Interviewer: What is the target?

Designer: An MdcG domain-containing protein from Phascolarctobacterium succinatutens, annotated as a phosphoribosyl-dephospho-CoA transferase. The binder is a 77-residue minibinder.

Interviewer: The target sequence is: MDKTQLKRHNLVFISKQGKDKIWSDISPRYDGESKHLAEEVLQGSVDIPGFMRRNDAENTEGIAIGFVHHKRIDGNRIRIGAFTAADDIVTIMTPYEVLTRRAFAFTTRNRCMQIVRQLYELADVFDLQIGVLGSAALELITGLPYT

The starting binder is: MRDRPIELIERVPDGSLTLHVRRDGPGLIRVFRVEIPPPDDPHEVVVVEIIIPNDPESREKVARFFERLVERLERSA

Co-folded model of the target and the binder:
């Protein structure tokens, strides 16, 4: 796996086997509603990608990734830190691929998505390649209300 | 010289536009953040990234891009 694939903020799609291994490892750390949300991320019907975390040369536990649920508990989102094997990675999507590979049409459901639509249209007008990161990227790919 | 973010804050009707600029190899990476909090969710931000050559023409193009974005956001507020 080359350095551009390991770049922070890339979206990382993990196989079902990979997600099952992660869930088995992390599930004892959660309880109550937090566990239900973590389970929805890793075991739910929507294939939610992870995101690449900082990977340095001293990390021997595998490839560092994270997940986040779109719902908040007491104002905070549930975040999952995990490690995965390269063989469990199905695909990696850069921030610049998000607007070209988006699974869902732009909406006007909130101000964030209106801004994303304007950015997309203006990027085309100005012939600029733009990368979309974070909550907006996750929403464009999953259709879930991350923004 | 160390790469340091430069923050540029420009107000729009319902939030602010914050721009971060840093070097990335042979070109200038601009990490652009549009921090427009919805009225009932102050934690929502739109984060984008643009990589351009570090020359006056490319920098001007990005400047015009963001000026147009601000204009559109002001009209739609």

Where do they meet?

Designer: Mainly along the target's helix from R111 to F126, which offers nonpolar side chains such as I115, L119 and L122, and the extended stretch from L128 to L133, whose backbone pairs with a binder strand. All structures and binding effects here are computed estimates that only experiments could confirm.

Interviewer: Which direction does binding move with D14Q/V46K/R72Q?

Designer: Nowhere; predicted binding stays about flat, so the starting design stays. Binder positions 14 and 72 lose salt bridges to the target's R111 and E121, while K46 leaves the target's I115 and V116 and hydrogen-bonds to its T147 backbone. The binder shifts and its V48 picks up V116, which may compensate.

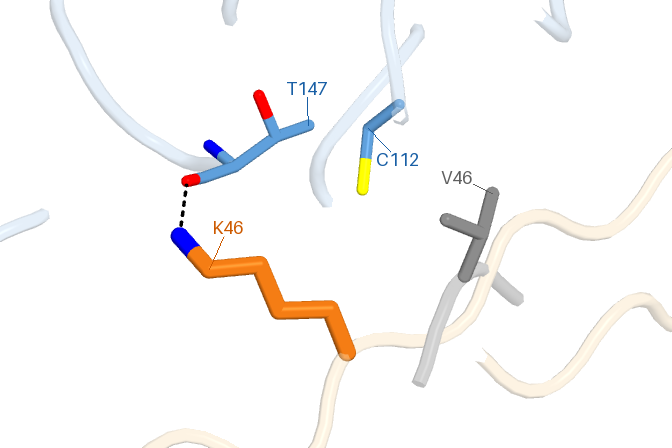
V46K near the target's C112 and T147, with the old side chain gray, the new one orange and target residues blue. In every panel, a dashed line is a polar contact in that particular model; only those that persist from model to model count as bonds in the text.

Interviewer: Classify E44D/A77G: enhancing, neutral or detrimental?

Designer: Neutral, as predicted, so it isn't kept. The shorter D44 loses the loop's salt bridges to the target's R72 and R77, suggesting they contribute little. Binder position 77 only grazes the target's R111 either way.

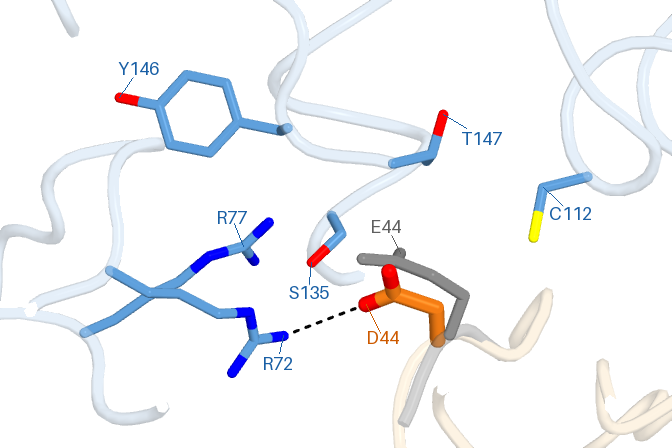
E44D with the target's R72, R77, C112 and T147.

Interviewer: Predict the consequence of G15I/E44R/S76A for target engagement.

Designer: Probably stronger engagement, and this candidate becomes the best design so far. The new I15 brushes the target's I115, R44 trades salt bridges for a like charge near the target's R72, and A76 drops a hydrogen bond to its R111. Those changes hardly explain a gain. The binder also shifts, setting its V31 on the target's L133 and its V48 on C112 and V116, which may matter more. No single replacement can take the credit.

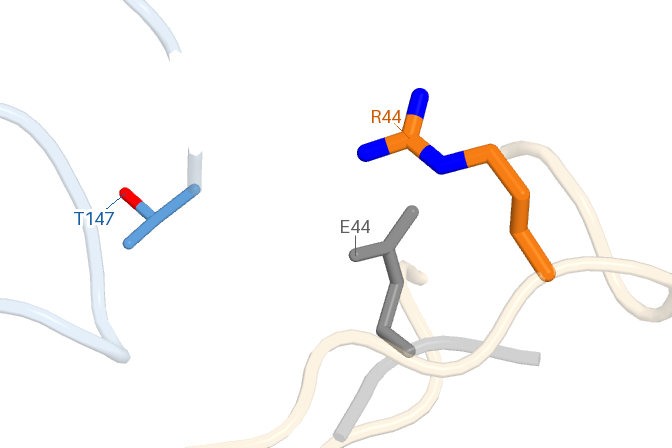
E44R beside the target's T147, with the old binder overlaid on the new pose.

Interviewer: Does L69F compromise binding relative to the best design so far?

Designer: No, it's a predicted improvement, and it carries forward. Leucine on the binder's helix already touches the target's L119 and L122; phenylalanine keeps both and reaches I115. The larger ring plausibly covers this nonpolar face more fully, and with just one replacement, the credit is clear.

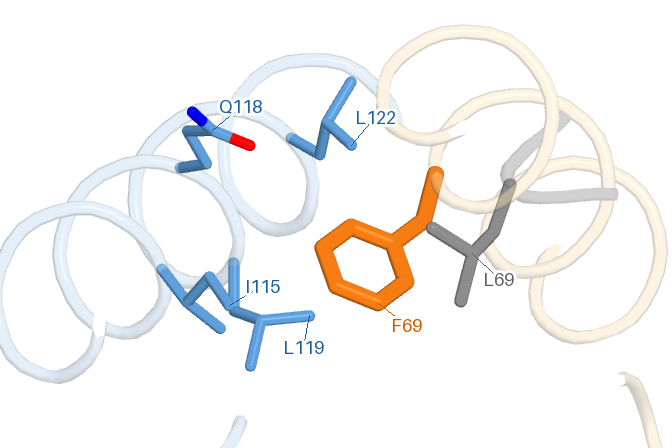
L69F against the target's I115, Q118, L119 and L122.

Interviewer: Claim: V47T makes a better binder. Agree or disagree?

Designer: Disagree; it's predicted to bind worse. V47, on the binder's pairing strand, has no steady contact, whereas T47 pairs with the backbone of the target's L133. But the binder moves, its V31 leaving L133 and its I15 leaving the target's R111. The new hydrogen bond apparently comes with a poorer overall fit.

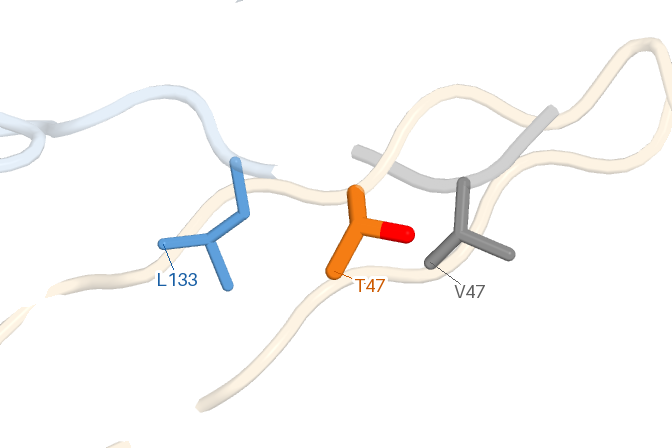
V47T beside the target's L133, with the old binder overlaid on the new pose.

Interviewer: Should I expect E49D/I52V/L73I to boost binding?

Designer: No, expect a large decline. The binder's E49 pairs with the target's L133 backbone, but D49 pairs with G131 instead, suggesting the strand has slipped. Aspartate generally suits strands poorly. V52 stays marginal, and I73 settles on the target's I115 without rescuing the candidate.

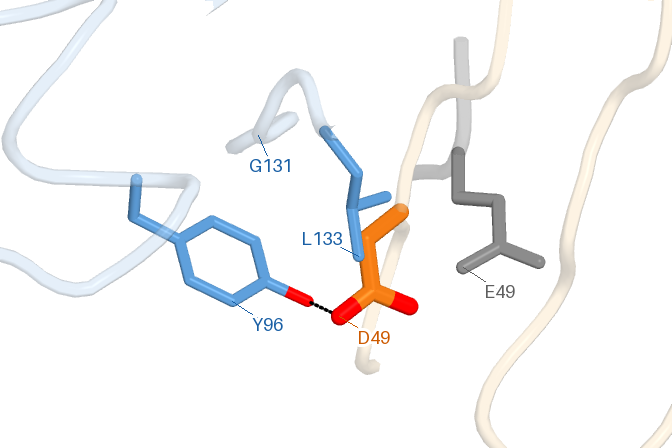
E49D with the target's Y96, G131 and L133, the old binder overlaid on the new pose.

Interviewer: Which way does binding go with I52V/F69T/R72K?

Designer: Sharply downward in the prediction. Of the target's I115, L119 and L122, all covered by the binder's F69, T69 retains only L119. K72 also lets go of L122, while V52 hardly touches anything. Uncovering that nonpolar face is the likely cost.

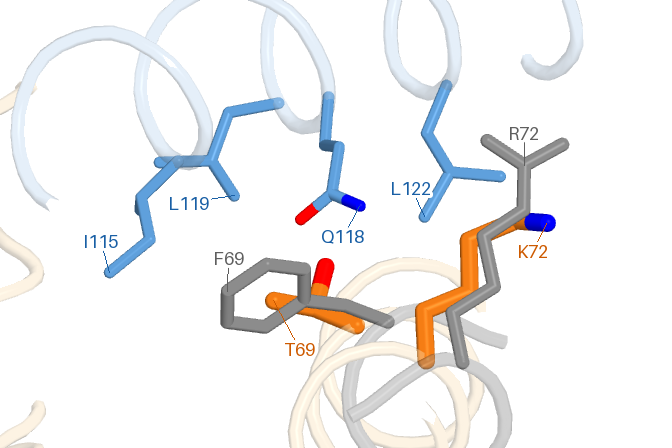
F69T/R72K facing the target's I115, Q118, L119 and L122.

Interviewer: Is P13M/V34A enhancing, neutral or detrimental?

Designer: Strongly detrimental, by the prediction. Binder position 13 only skims the target's R111 before and after. V34, in the binder's sheet, rests on the target's I115, and alanine falls short of it. The binder shifts and its F32 leaves the target's L119, so V34 may help seat the sheet, though losing proline could also matter.

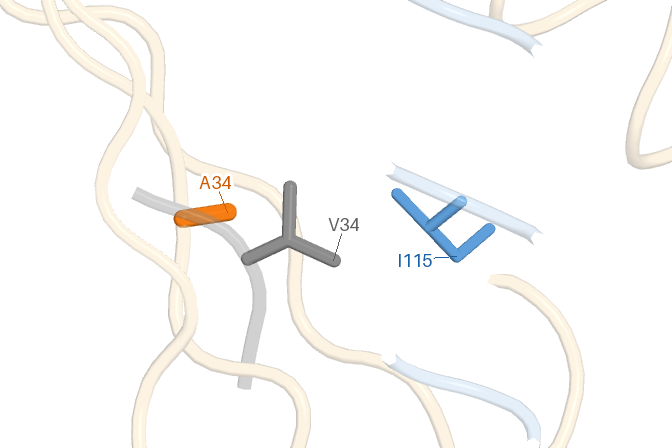
V34A opposite the target's I115.

Interviewer: What do you predict for engagement with D24R/P26D?

Designer: Probably stronger engagement, making this the best design so far. The binder's D24 hydrogen-bonds to the target's R8 backbone. R24 keeps that bond, adds one to N10 and lies against K7 and R8. Its reach seems to outweigh the nearby positive charges. D26 makes no steady contact, but an indirect contribution remains possible.

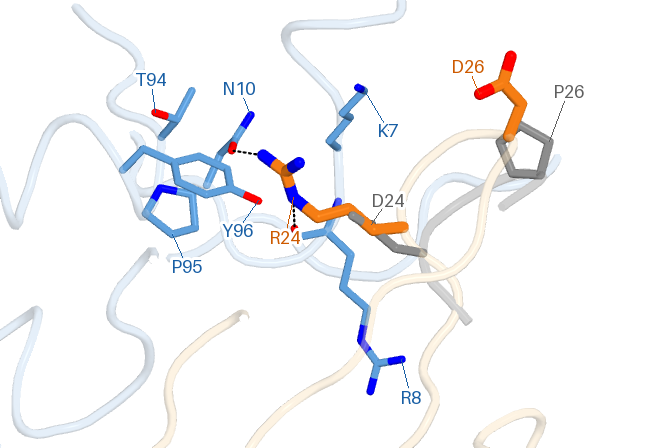
D24R/P26D near the target's K7, R8 and N10.

Interviewer: Does R30V/V47T/V62A compromise binding?

Designer: Yes, the prediction is weaker. Binder position 30 stays off the target, and 47 just grazes its C112 either way. The clearest local loss is on the binder's helix, where V62 rests on the target's L128 and alanine scarcely reaches it. V47T already hurts alone, however, so the blame may be shared.

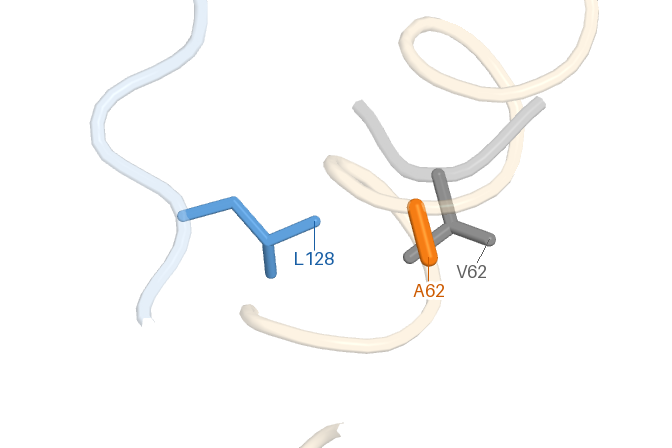
V62A beside the target's L128.

Interviewer: Claim: R2E/T18I/I50A beats the best design so far. Do you agree?

Designer: I disagree; predicted binding is far worse. E2 removes a like charge near the target's R54, and binder position 18 makes no steady contact. The binder's I50 nestles among the target's L119, I130 and V132, while alanine keeps only I130. That probably leaves a hollow, and the binder shifts.

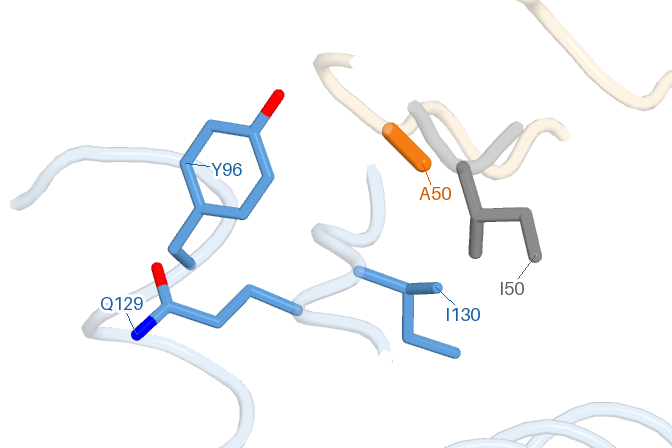
I50A with the target's Y96, Q129 and I130, the old binder overlaid on the new pose.

Interviewer: Should I expect a boost from I50A/R68E?

Designer: No, expect a steep decline. The binder's E68 still lies on the target's L122 and F126, as arginine does. A50 loses the whole nonpolar cluster and merely brushes the target's Q129 as the binder moves. Suspicion again falls on position 50.

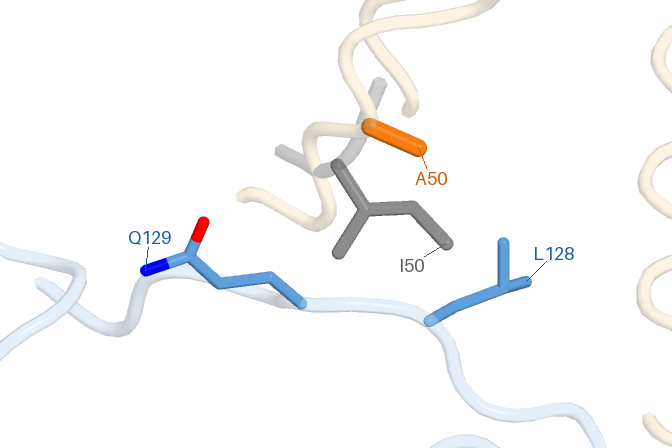
I50A near the target's L128 and Q129, with the old binder overlaid on the new pose.

Interviewer: Which direction does binding move with V31I/I50L/I51D?

Designer: Far downward, as modelled. The binder's I31 loosens its hold on the target's L133. L50 keeps the target's I130 and finds L128, but loses L119 and V132. D51 retains the target's Y96 while giving up P95, L133 and the backbone pairing with G131. Isoleucine's branched shape favors strands, so replacing it at both positions plausibly unsettles the pairing.

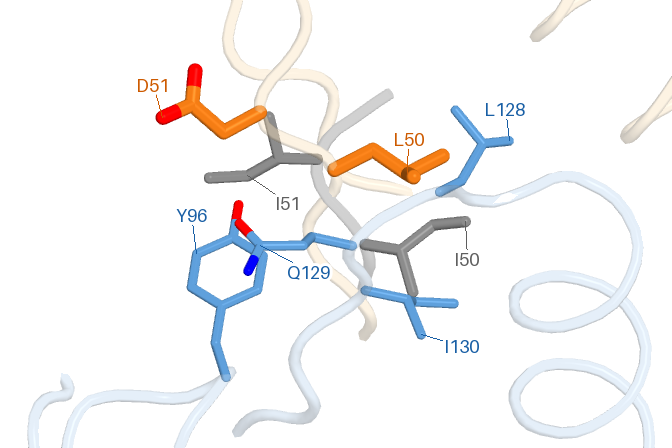
I50L/I51D with the target's Y96, L128, Q129 and I130, the old binder overlaid on the new pose.

Interviewer: How would you classify M1S/R2E/R64G?

Designer: Detrimental in the prediction. Binder position 1 stays clear of the target, and E2 barely reaches its R54, so reversing the charge yields no salt bridge. G64 gives up most of arginine's contact with the target's F126. Glycine may also loosen the binder's helix, whose V62 and F69 each lose packing.

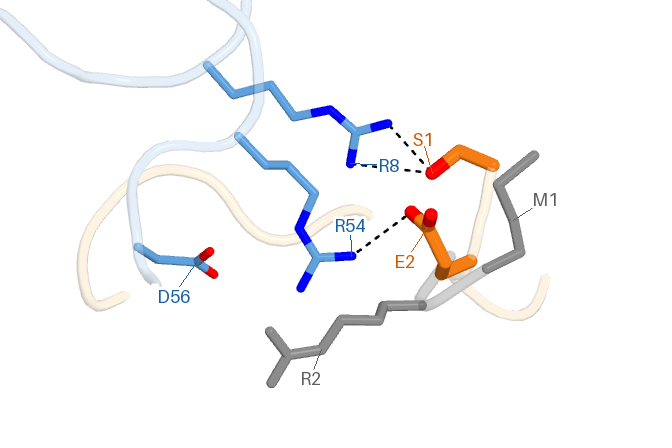
M1S/R2E near the target's R8, R54 and D56.

Interviewer: Predict what P42G/I50A does to engagement.

Designer: Probably much weaker engagement. Binder position 42 is in a loop with no steady contact either way. A50 leaves the target's L119 and V132 and only grazes I130, and the binder shifts. Alanine here fares badly in different company each time, which strongly implicates it.

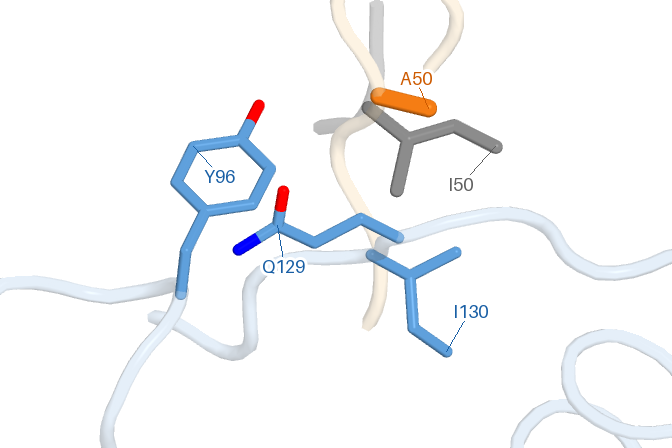
I50A beside the target's Y96, Q129 and I130, with the old binder overlaid on the new pose.

Interviewer: Does V31M/V48Y/R72F compromise binding?

Designer: Yes, severely, according to the prediction. The binder's M31 loses the target's L133, Y48 keeps V116 but loses C112, and F72 moves from L122 to Q118. Tyrosine may be too bulky where valine fits, though any of these replacements could drive the shift in pose.

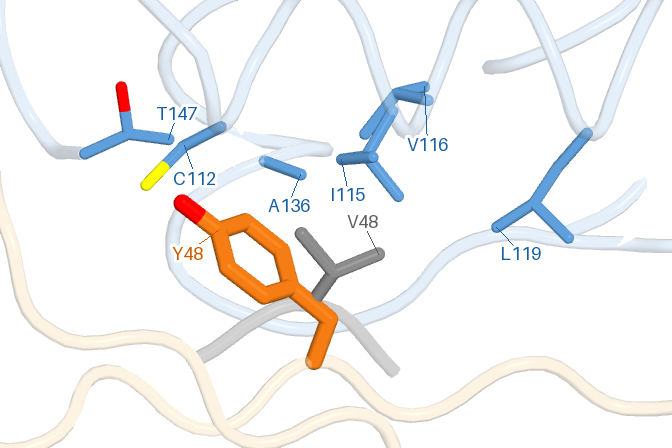
V48Y among the target's C112, I115, V116 and L119.

Interviewer: Claim: I29M/V48Q is the better binder. Agree or disagree?

Designer: Disagree; it's computed to be far worse. The binder's M29 makes firmer contact with the target's H9, and Q48 touches C112 and V116 just as valine does, so the contacts alone explain little. My inference is that a polar amide is costly to bury on this nonpolar patch.

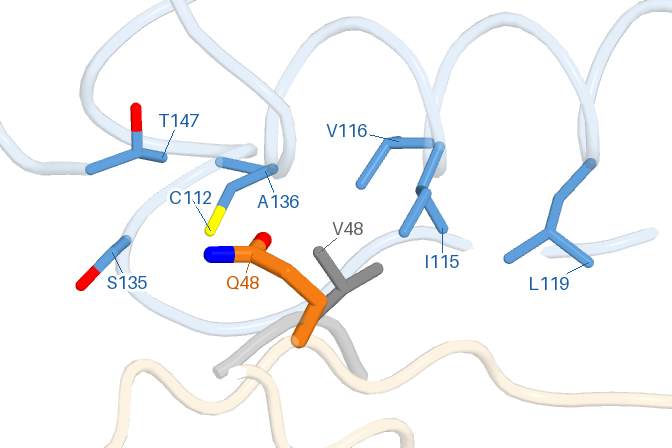
V48Q among the target's C112, I115, V116 and L119.

Interviewer: Should I expect R2Y/I50F/R64E to boost binding?

Designer: No, expect a large drop. The binder's Y2 has no steady contact, and E64 stays on the target's F126. F50 keeps the target's L119 and I130 but swaps V132 for A123 as the binder shifts. Alongside alanine and leucine, this suggests position 50 needs a particular shape as well as nonpolar bulk.

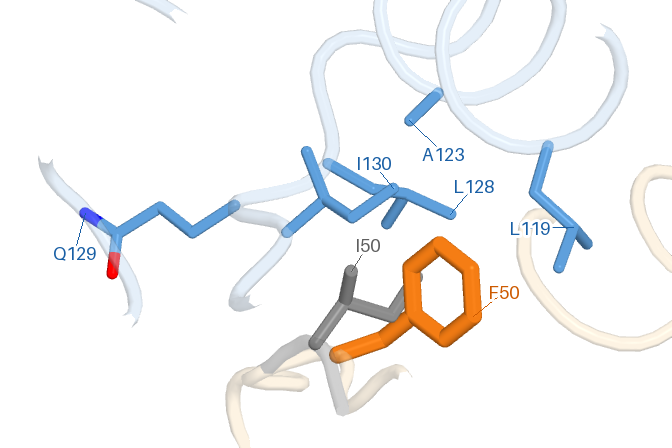
I50F with the target's L119, A123 and I130, the old binder overlaid on the new pose.

Interviewer: Where does binding go with I15E/R24Y/I52W?

Designer: A long way down, as predicted. The binder's E15 loses isoleucine's contact with the target's R111, despite the opposite charge. Y24 gives up the hydrogen bonds to the target's R8 and N10, and W52, for all its size, only skims the surface. Either loss could contribute.

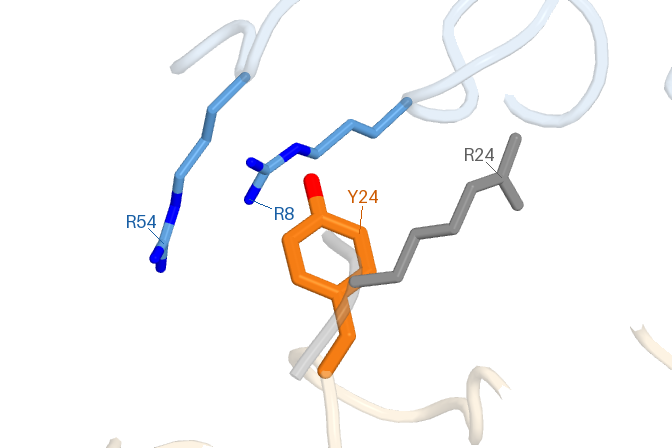
R24Y near the target's R8 and R54, with the old binder overlaid on the new pose.

Interviewer: Which design is best overall?

Designer: The one combining G15I/E44R/S76A, L69F and D24R/P26D. It has a confidently modelled interface and is predicted to bind far better than the start.

Its sequence is: MRDRPIELIERVPDISLTLHVRRRGDGLIRVFRVEIPPPDDPHRVVVVEIIIPNDPESREKVARFFERFVERLERAA

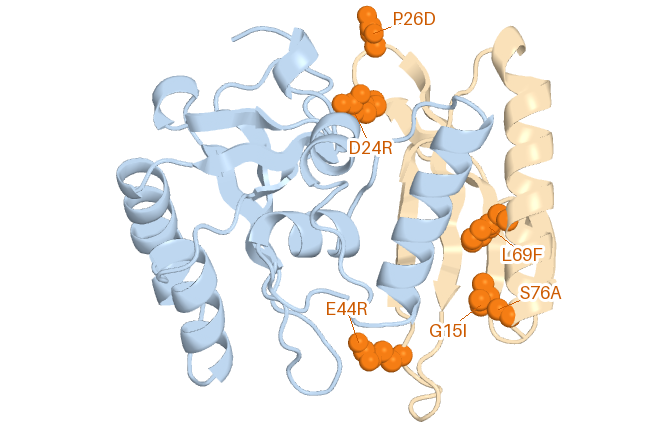
The final complex, with the target pale blue, the binder pale orange and side chains that differ from the start as orange spheres.

Interviewer: What does this target want from a binder?

Designer: The predictions favor a paired strand beside a close-fitting nonpolar core. Binder positions 49 and 51 pair with the backbone of the target's L133 and G131, with branched, nonpolar V48, I50 and I51 packing around them. On the binder's helix, aromatic F65 and F69 cover the target's I115-to-F126 face, with F69 the only gain traced to one replacement. Binder V34 and V62 add packing on the target's I115 and L128, and a long hydrogen-bond donor at binder position 24 reaches its R8 and N10.

The predictions argue against shrinking those core side chains, putting bulky or polar residues at 48, swapping isoleucine at 50, or placing aspartate in the pairing strand, though that evidence comes from combined replacements. Threonine at 47 is disfavored even alone. Salt bridges at the rim appear to matter less than keeping the core seated.